Notebook: a nanobody against a DUF2249 domain-containing protein

A proline stands out on this site: it opens a helix on the target, next to a phenylalanine, and three separate side chains of the starting nanobody lean on it. Around it the surface is mixed. Leucines and a methionine offer greasy patches, while arginines, glutamates and aspartates bring charge. The target is a DUF2249 domain-containing protein from Pseudomonadota, and the binder is a single-domain antibody of 124 residues. Structures and outcomes alike are computed, so real binding could differ from what is described here.

Target sequence: MEGSDEILVDARGLAAPEPLERVMDALDTLGPGQTIRLLLHREPFPLYELLAERGYAHATHEDVEGNYVILIRSSHDPTAPPARE

Starting nanobody: QVQLVESGGGLVQAGDSLRVSCAGSGFISNIGIMGWFRQAPGKEREFVASIIFRDFTRYADSVRGRFTISRDNAESMMYLQMNSLKPEDTAVYYCAARKDHFGRLDDPESYDYWGQGTQVTVSS

Computed backbone of the complex, before any changes:
């Protein structure tokens, strides 16, 4: 169920500014009940400030390979899955 | 390889407005994050404002509501509009740019390219 409502953005290894551009594009398409799954090699602190200002919540964890997985959803969508599990 | 040049500084009275500009050259169009810092005599360089692309902006608390950062990527320009200037705004203003999208916006060590600075003096 959760996988069908996910938008995958794998930006690992991409040179600036492409990771931010791809996340911004995905945010434009994010609808009710959807979550963006963002993959990066480093924690993206500037993105967190941008997300909060634009009404998005995020939850971040590291996978077993050391990648950062950032789950992003609208803060104002009570039907969306929690960004943090 | 990226070069930044500030202009538009000067001497103004408290309460006045002033706009400083930052012209970029080199690979500036690939830069997603730029900012303004300032340094007053005897003080450390401090964060003023930052912008991601043309949209998201962040301001130091001391300038929020008075200063506006903006950017024109097509012309490789960044601006800082400073309204309601105060004597404590007196400083050399530096524009800065960074390739790193991971370090915090207000950390000067996360910025790779710096201009030479432009003096802004606000007399009381």
């Amino acid at each position: 169920m959760e996988g069908s409502d996910e938008i995958l953005v794998d930006a690992r290894g991409l040179a600036a500014p492409e990771p931010l551009e791809r996340v911004m594009d995905a945010l434009d398409t994010l609808g009710p009940g959807q979550t963006i799954r963002l993959l990066l090699h480093r924690e993206p602190f500037p993105l967190y400030e941008l997300l909060a200002e634009r009404g998005y919540a995020h939850a971040t964890h590291e996978d077993v390979e050391g990648n950062y997985v950032i789950l992003i959803r609208s803060s104002h969508d009570p039907t969306a899955p929690p960004a943090r599990e | 390889q990226v070069q930044l040049v500030e202009s538009g500084g000067g001497l103004v009275q408290a309460g006045d407005s002033l706009r400083v500009s930052c012209a970029g050259s080199g690979f500036i169009s690939n830069i997603g994050i730029m900012g303004w810092f300032r340094q007053a005599p005897g003080k450390e360089r401090e964060f003023v404002a930052s912008i991601i692309f043309r949209d998201f902006t962040r301001y130091a608390d001391s300038v929020r509501g008075r200063f506006t950062i903006s950017r024109d990527n097509a012309e490789s320009m960044m601006y800082l509009q400073m309204n309601s200037l105060k004597p404590e705004d007196t400083a050399v203003y530096y524009c800065a740019a960074r390739k790193d999208h991971f370090g915090r916006l207000d950390d000067p060590e996360s910025y790779d390219y710096w201009g030479q600075g432009t003096q802004v003096t606000v007399s009381s």

Numbering runs sequentially along each chain. The proline is target P46, touched by binder I33 (CDR1), I52 (CDR2) and L105 (CDR3). Further along CDR2, F53 covers target P17, L20 and E21, F56 lies on target E49, L50 and E53, D55 forms a salt bridge with target R54, and R58 forms one with target E49. In CDR3, D100 pairs with target R42, H101 touches target A16, P17 and L20, and F102 sits among target L40, R42, E43 and P44. Each variant below is compared with the parent, the best design so far.

The first variant carries two mutations, N30S in CDR1 and R58K in CDR2. Its predicted affinity is flat against the parent, which stays. N30 only grazes target A16 and P17, and S30 still grazes P17. R58 lies against target E49 and forms a salt bridge with it, and K58 does both as well. The likely reason for the level result is that lysine keeps the positive charge that E49 can pair with.

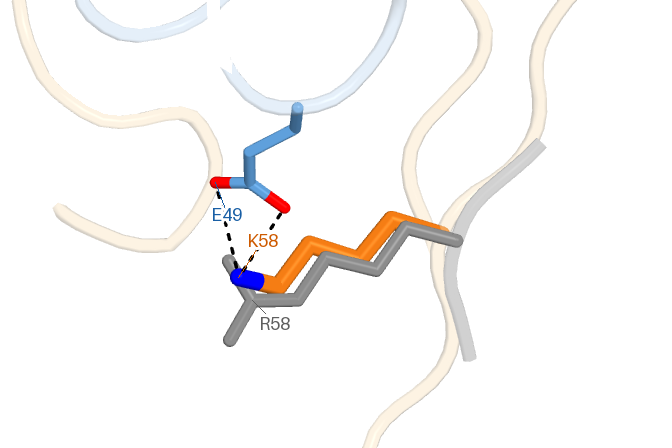
Binder R58K beside target E49, with the old side chain in gray, the new one in orange and the target residue in blue. The close-ups each come from a single predicted structure, whose polar contacts are dashed; only those that persist from model to model count as bonds in the text.

The next variant is T57F, in CDR2. Predicted affinity after T57F stands about level with that of the parent, which is kept. Neither T57 nor F57 has a steady contact with the target, so a large aromatic ring here finds nothing to cover. Neighboring D55 gains a contact with target M24, without a visible benefit in the prediction.

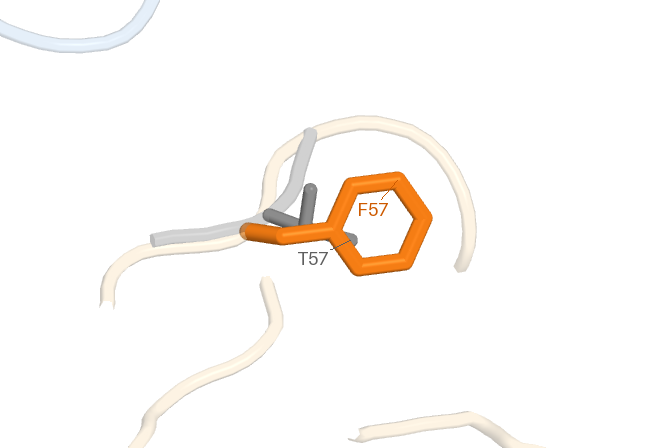
Binder T57F, with no target residue close enough to be drawn.

F102W changes the aromatic residue in CDR3. As long as it is included, the binder is predicted to underperform the parent, so F102 is retained. F102 packs against target L40, R42, E43 and P44, and its backbone hydrogen-bonds with the backbone of target F45. W102 keeps that bond and most of the packing, trading E43 for H41. The larger indole may simply fit less well in this spot, though the contacts alone don't settle it.

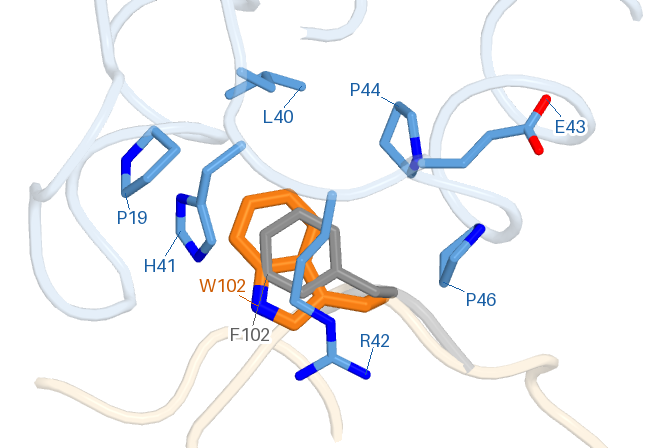
Binder F102W among target L40, H41, R42, E43 and P44.

D55G removes an acidic side chain from CDR2. Under D55G, the interface with the target is predicted to become weaker, and the parent is unchanged. D55 forms a salt bridge with target R54; G55 has no side chain to do so and makes no steady contact. Binder R54 picks up a salt bridge with target D25, while I52 loses its contact with target P46. Losing the negative charge opposite target R54 is a plausible cause.

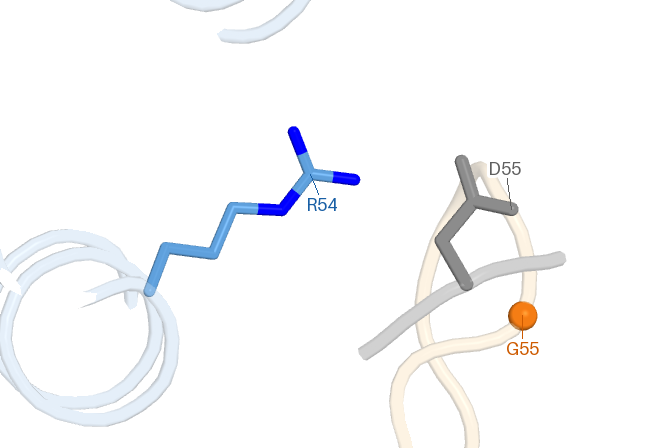
Binder D55G facing target R54.

I52V shortens a hydrophobic side chain in CDR2. Predicted affinity goes down with this variant, and I52 stays in the parent. I52 packs on target P46 and L50, whereas V52 reaches neither and only grazes target L20. Both residues are hydrophobic, so the inference is about size: valine is one carbon smaller and seems to cover too little here.

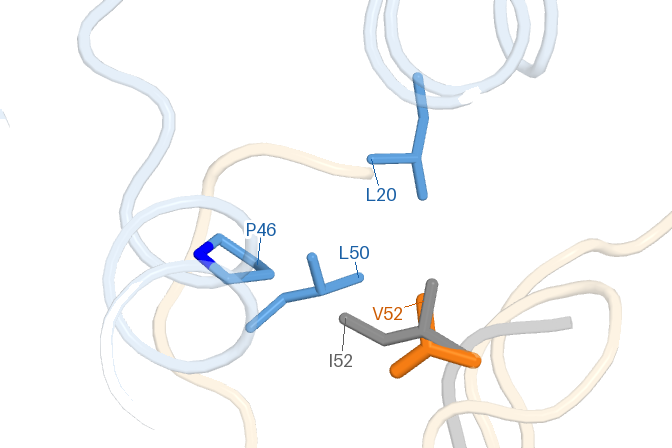
Binder I52V near target L20, P46 and L50.

Two mutations come together next, F53Y in CDR2 and H101N in CDR3. Predicted affinity after the pair stands below that of the parent, which is kept. F53 covers target P17, L20 and E21, but Y53 holds only P17. H101 touches target A16, P17 and L20, but N101 holds only A16. I52 also loses target P46. Shrinking contact on both sides fits the weaker prediction, yet the pair can't show which mutation matters more.

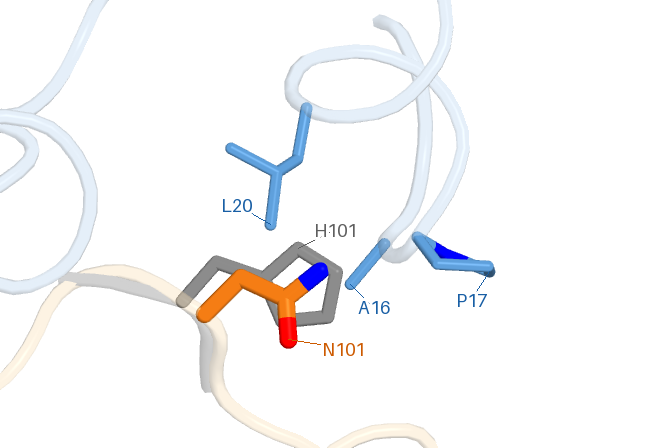
Binder H101N beside target A16, P17 and L20.

F56I replaces an aromatic ring in CDR2 with a branched aliphatic chain. As long as F56I is present, the binder is expected to fall behind the parent, so F56 remains. F56 lies across target E49, L50 and E53; I56 still meets L50 and E53 but leaves E49. L105 gains contact with E49, while I52 loses L50 and F53 loses E21. The flat ring probably covers this helix surface better than the smaller side chain.

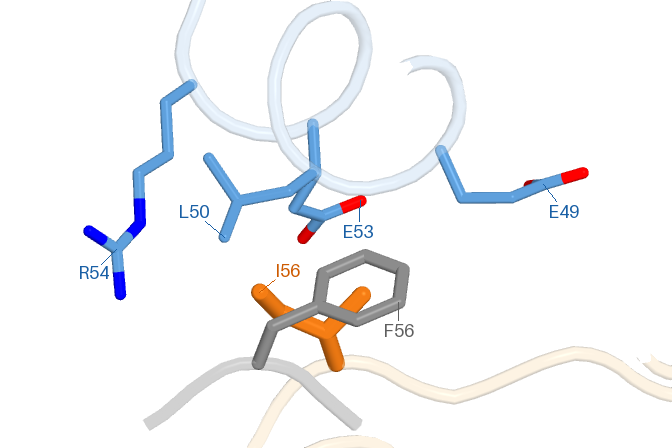
Binder F56I over target E49, L50, E53 and R54.

The following variant joins I33V in CDR1 with G103F in CDR3. Under these mutations, the interface with the target is predicted to become far weaker, and neither is carried forward. I33 packs on target L20 and P46, and G103 only grazes target R42 and P46. The variant's modelled position on the target is too uncertain for its new contacts to be read. A bulky ring in place of glycine could crowd the site, but the two changes were never separated.

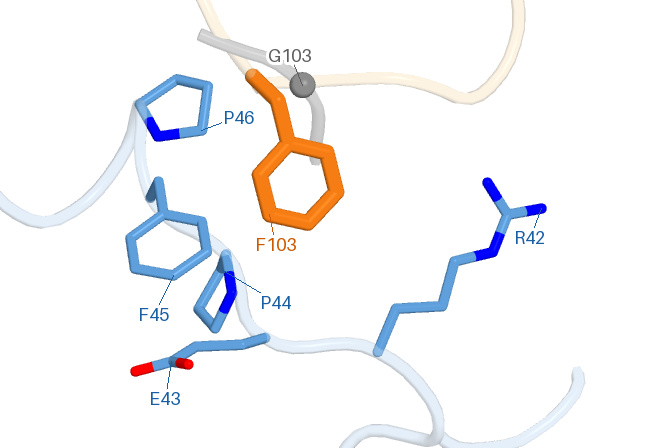
Binder G103F near target R42, E43, P44, F45 and P46.

F56L tests another aliphatic residue at the CDR2 position that lies on target E49, L50 and E53. Predicted affinity drops by a large margin, and F56 stays in the parent. No reliable placement emerges for L56, so its contacts can't be compared one by one. Together with F56I, the result suggests that being hydrophobic is not enough at 56 and that the aromatic ring matters.

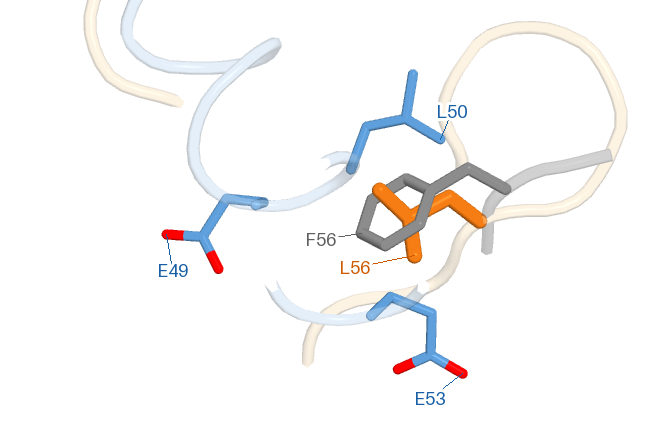
Binder F56L near target E49, L50 and E53.

F53Q puts a polar, uncharged side chain at position 53 of CDR2. Predicted affinity after F53Q stands below that of the parent, which is kept. F53 covers target P17, L20 and E21, and Q53 keeps only L20. In this parent, glutamine gives up much of the hydrophobic cover without bringing a charge in exchange, which may explain the loss.

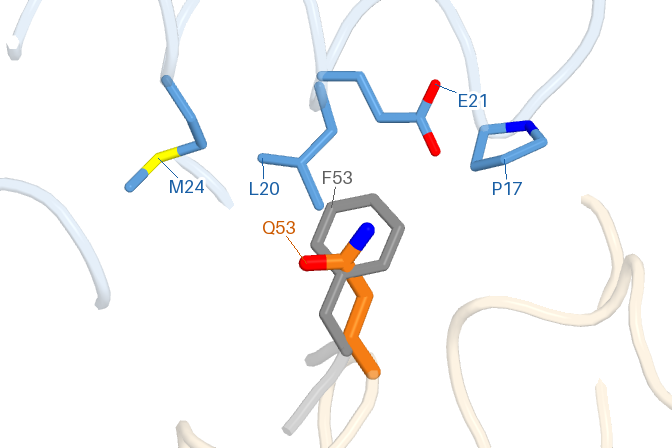
Binder F53Q near target P17, L20, E21 and M24.

F102H returns to the CDR3 aromatic. As long as F102H is included, the binder is predicted to trail the parent by a wide margin, so F102 stays. F102 packs on target L40, R42, E43 and P44, but the model gives no dependable position for H102. Histidine is smaller and more polar than phenylalanine, and probably fills this largely packed spot poorly.

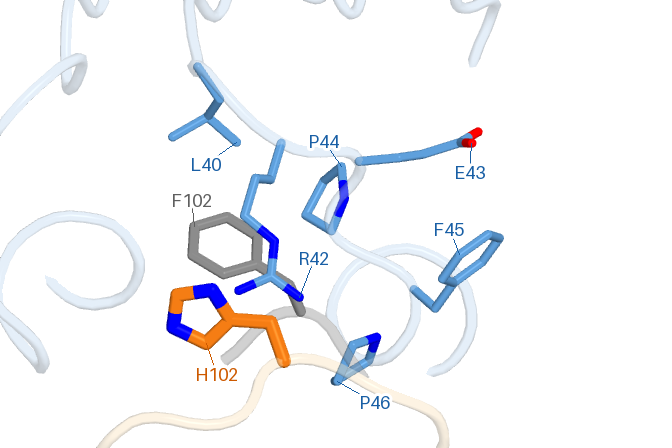
Binder F102H laid onto the earlier design's pose, near target L40, R42, E43, P44, F45 and P46.

I52M in CDR2 is combined with G103S in CDR3. Under this pair, the interface with the target is predicted to become stronger, and both mutations enter the parent. M52 keeps the contacts of I52 with target P46 and L50. S103 forms a hydrogen bond to target R42, which G103 only grazed. Binder R54 now meets target M24 and forms salt bridges with target D25 and D28, while I33 loses P46. The added polar contacts may help, but the gain can't be assigned to either mutation alone.

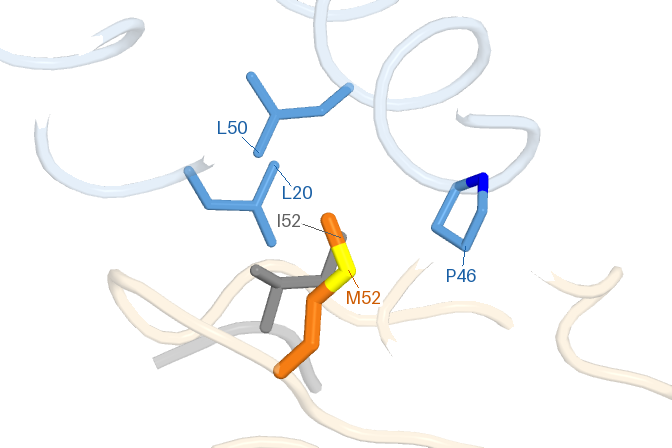
Binder I52M near target L20, P46 and L50.

F102Y is made on this new parent. Its predicted affinity is flat, so F102 is kept. Y102 still packs on target L40, R42 and P44 and retains the backbone hydrogen bond with F45, giving up only E43. Tyrosine is close to phenylalanine in size and keeps the ring, which likely explains why it is tolerated. Contact with E43 therefore appears dispensable.

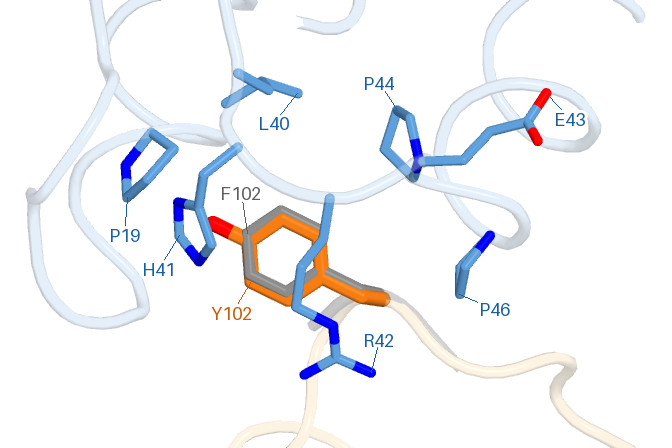
Binder F102Y among target L40, H41, R42, E43 and P44.

R98G removes a long, positively charged side chain near the base of CDR3. Predicted affinity after R98G stands far below that of the parent, which is unchanged. R98 only grazes target P46, and G98 makes no steady contact. Elsewhere, M52 loses target L50, and F102 swaps E43 for P19. So small a direct contact can't account for so large a drop; R98 may instead help hold the binder's own loop in shape.

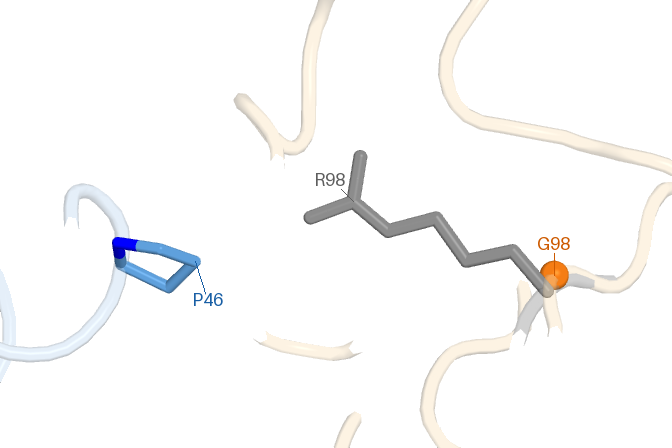
Binder R98G near target P46.

R98Y tries a large aromatic residue at the same position. As long as R98Y is included, the binder is predicted to fall far short of the parent, so R98 remains. Y98 grazes target P46 just as R98 does, so the listed contacts don't explain the result. Glycine and tyrosine differ greatly in size but both lack arginine's charge, which hints that the charge is what counts here.

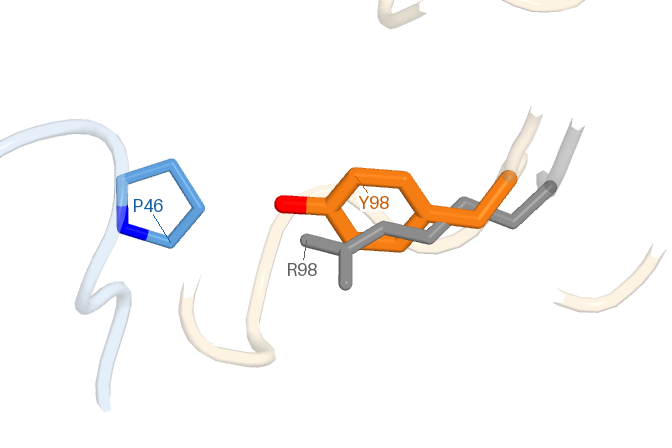
Binder R98Y near target P46.

R54Y exchanges a charged residue in CDR2 for an aromatic one. Under R54Y, the interface with the target is predicted to become stronger, and Y54 joins the parent. Binder R54 touches target M24 and forms salt bridges with target D25 and D28. Y54 gives up both salt bridges, packs on target L20 and M24, and makes a hydrogen bond from its backbone to target R54. H101 loses L20. Aromatic cover over L20 and M24 seems to be worth more here than the charge pairs.

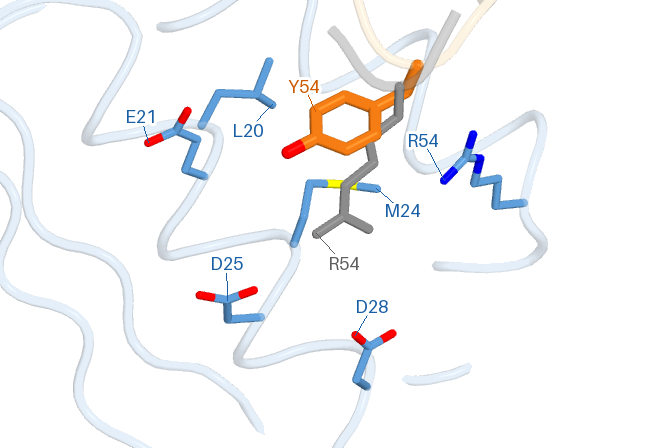
Binder R54Y near target L20, E21, M24, D25, D28 and R54.

F53E places an acidic residue at position 53 of CDR2. Predicted affinity goes up, and E53 is carried forward. In this parent F53 touches only target L20, less than it covered at the start, and E53 touches L20 too. The contacts don't explain the gain. Since uncharged glutamine did worse in the earlier parent, the negative charge may help, but the surroundings have changed as well.

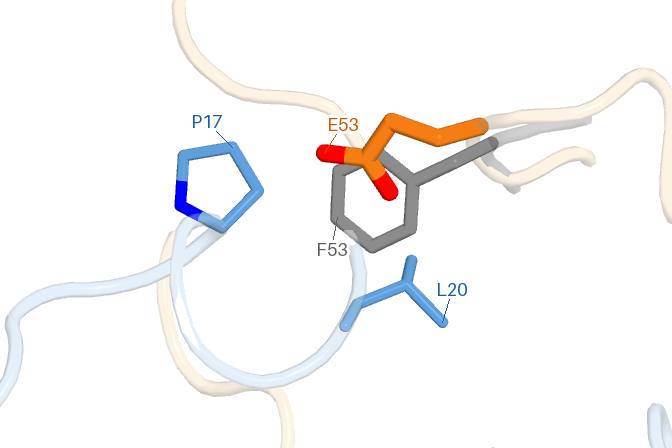
Binder F53E near target P17 and L20.

F102Y is tried again, now beside M52, E53, Y54 and S103. Predicted affinity after F102Y stands about level with that of the parent, which keeps F102. As before, Y102 packs on target L40, R42 and P44, loses E43 and keeps the backbone hydrogen bond with F45. The same ring in nearly the same place gives the same result, so this tolerance doesn't seem to depend on the CDR2 changes.

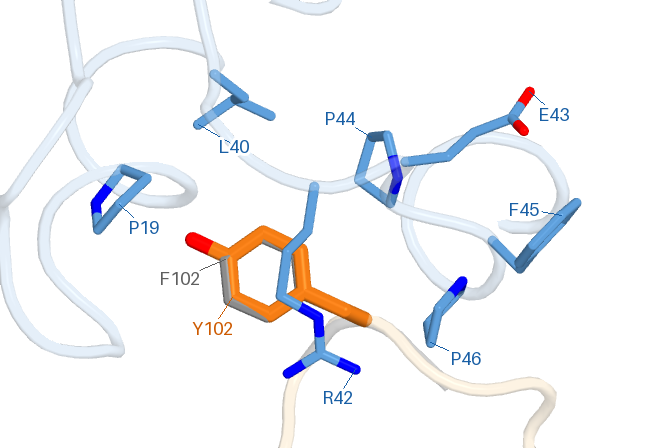
Binder F102Y among target L40, R42, E43, P44 and F45.

The best design is therefore the parent carrying I52M, G103S, R54Y and F53E, and it is predicted to bind far better than the starting nanobody.

Final nanobody: QVQLVESGGGLVQAGDSLRVSCAGSGFISNIGIMGWFRQAPGKEREFVASIMEYDFTRYADSVRGRFTISRDNAESMMYLQMNSLKPEDTAVYYCAARKDHFSRLDDPESYDYWGQGTQVTVSS

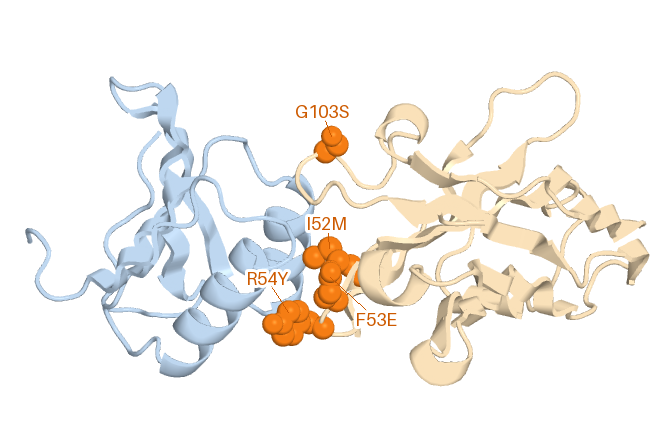
The whole final complex, with the target in pale blue, the binder in pale orange and the side chains that differ from the start as orange spheres.

For this target, the predictions favor an aromatic ring at 56, lying on target E49, L50 and E53; isoleucine and leucine both fall short. At 102 they favor phenylalanine or tyrosine against target L40, R42 and P44, and disfavor tryptophan and histidine. Position 52 wants a hydrophobic side chain long enough to reach target P46: valine is too short, while methionine does well, though it was tested only alongside G103S. Tyrosine at 54 suits target L20 and M24. Glutamate at 53 is favored once those changes are in place, for reasons the contacts leave open.

Charge matters at a few points. Position 58 needs a positive side chain for target E49, and arginine or lysine will do. R98 is best left alone despite barely meeting the target. Removing D55 hurt the starting design, although its salt bridge is not among the final contacts, so its present role is uncertain. D100 still pairs with target R42, but was never varied. At 103, serine came with a gain and phenylalanine with a large loss, each beside another mutation, so a small residue is the cautious choice. Position 57 offers little, since even a large ring there finds no target surface.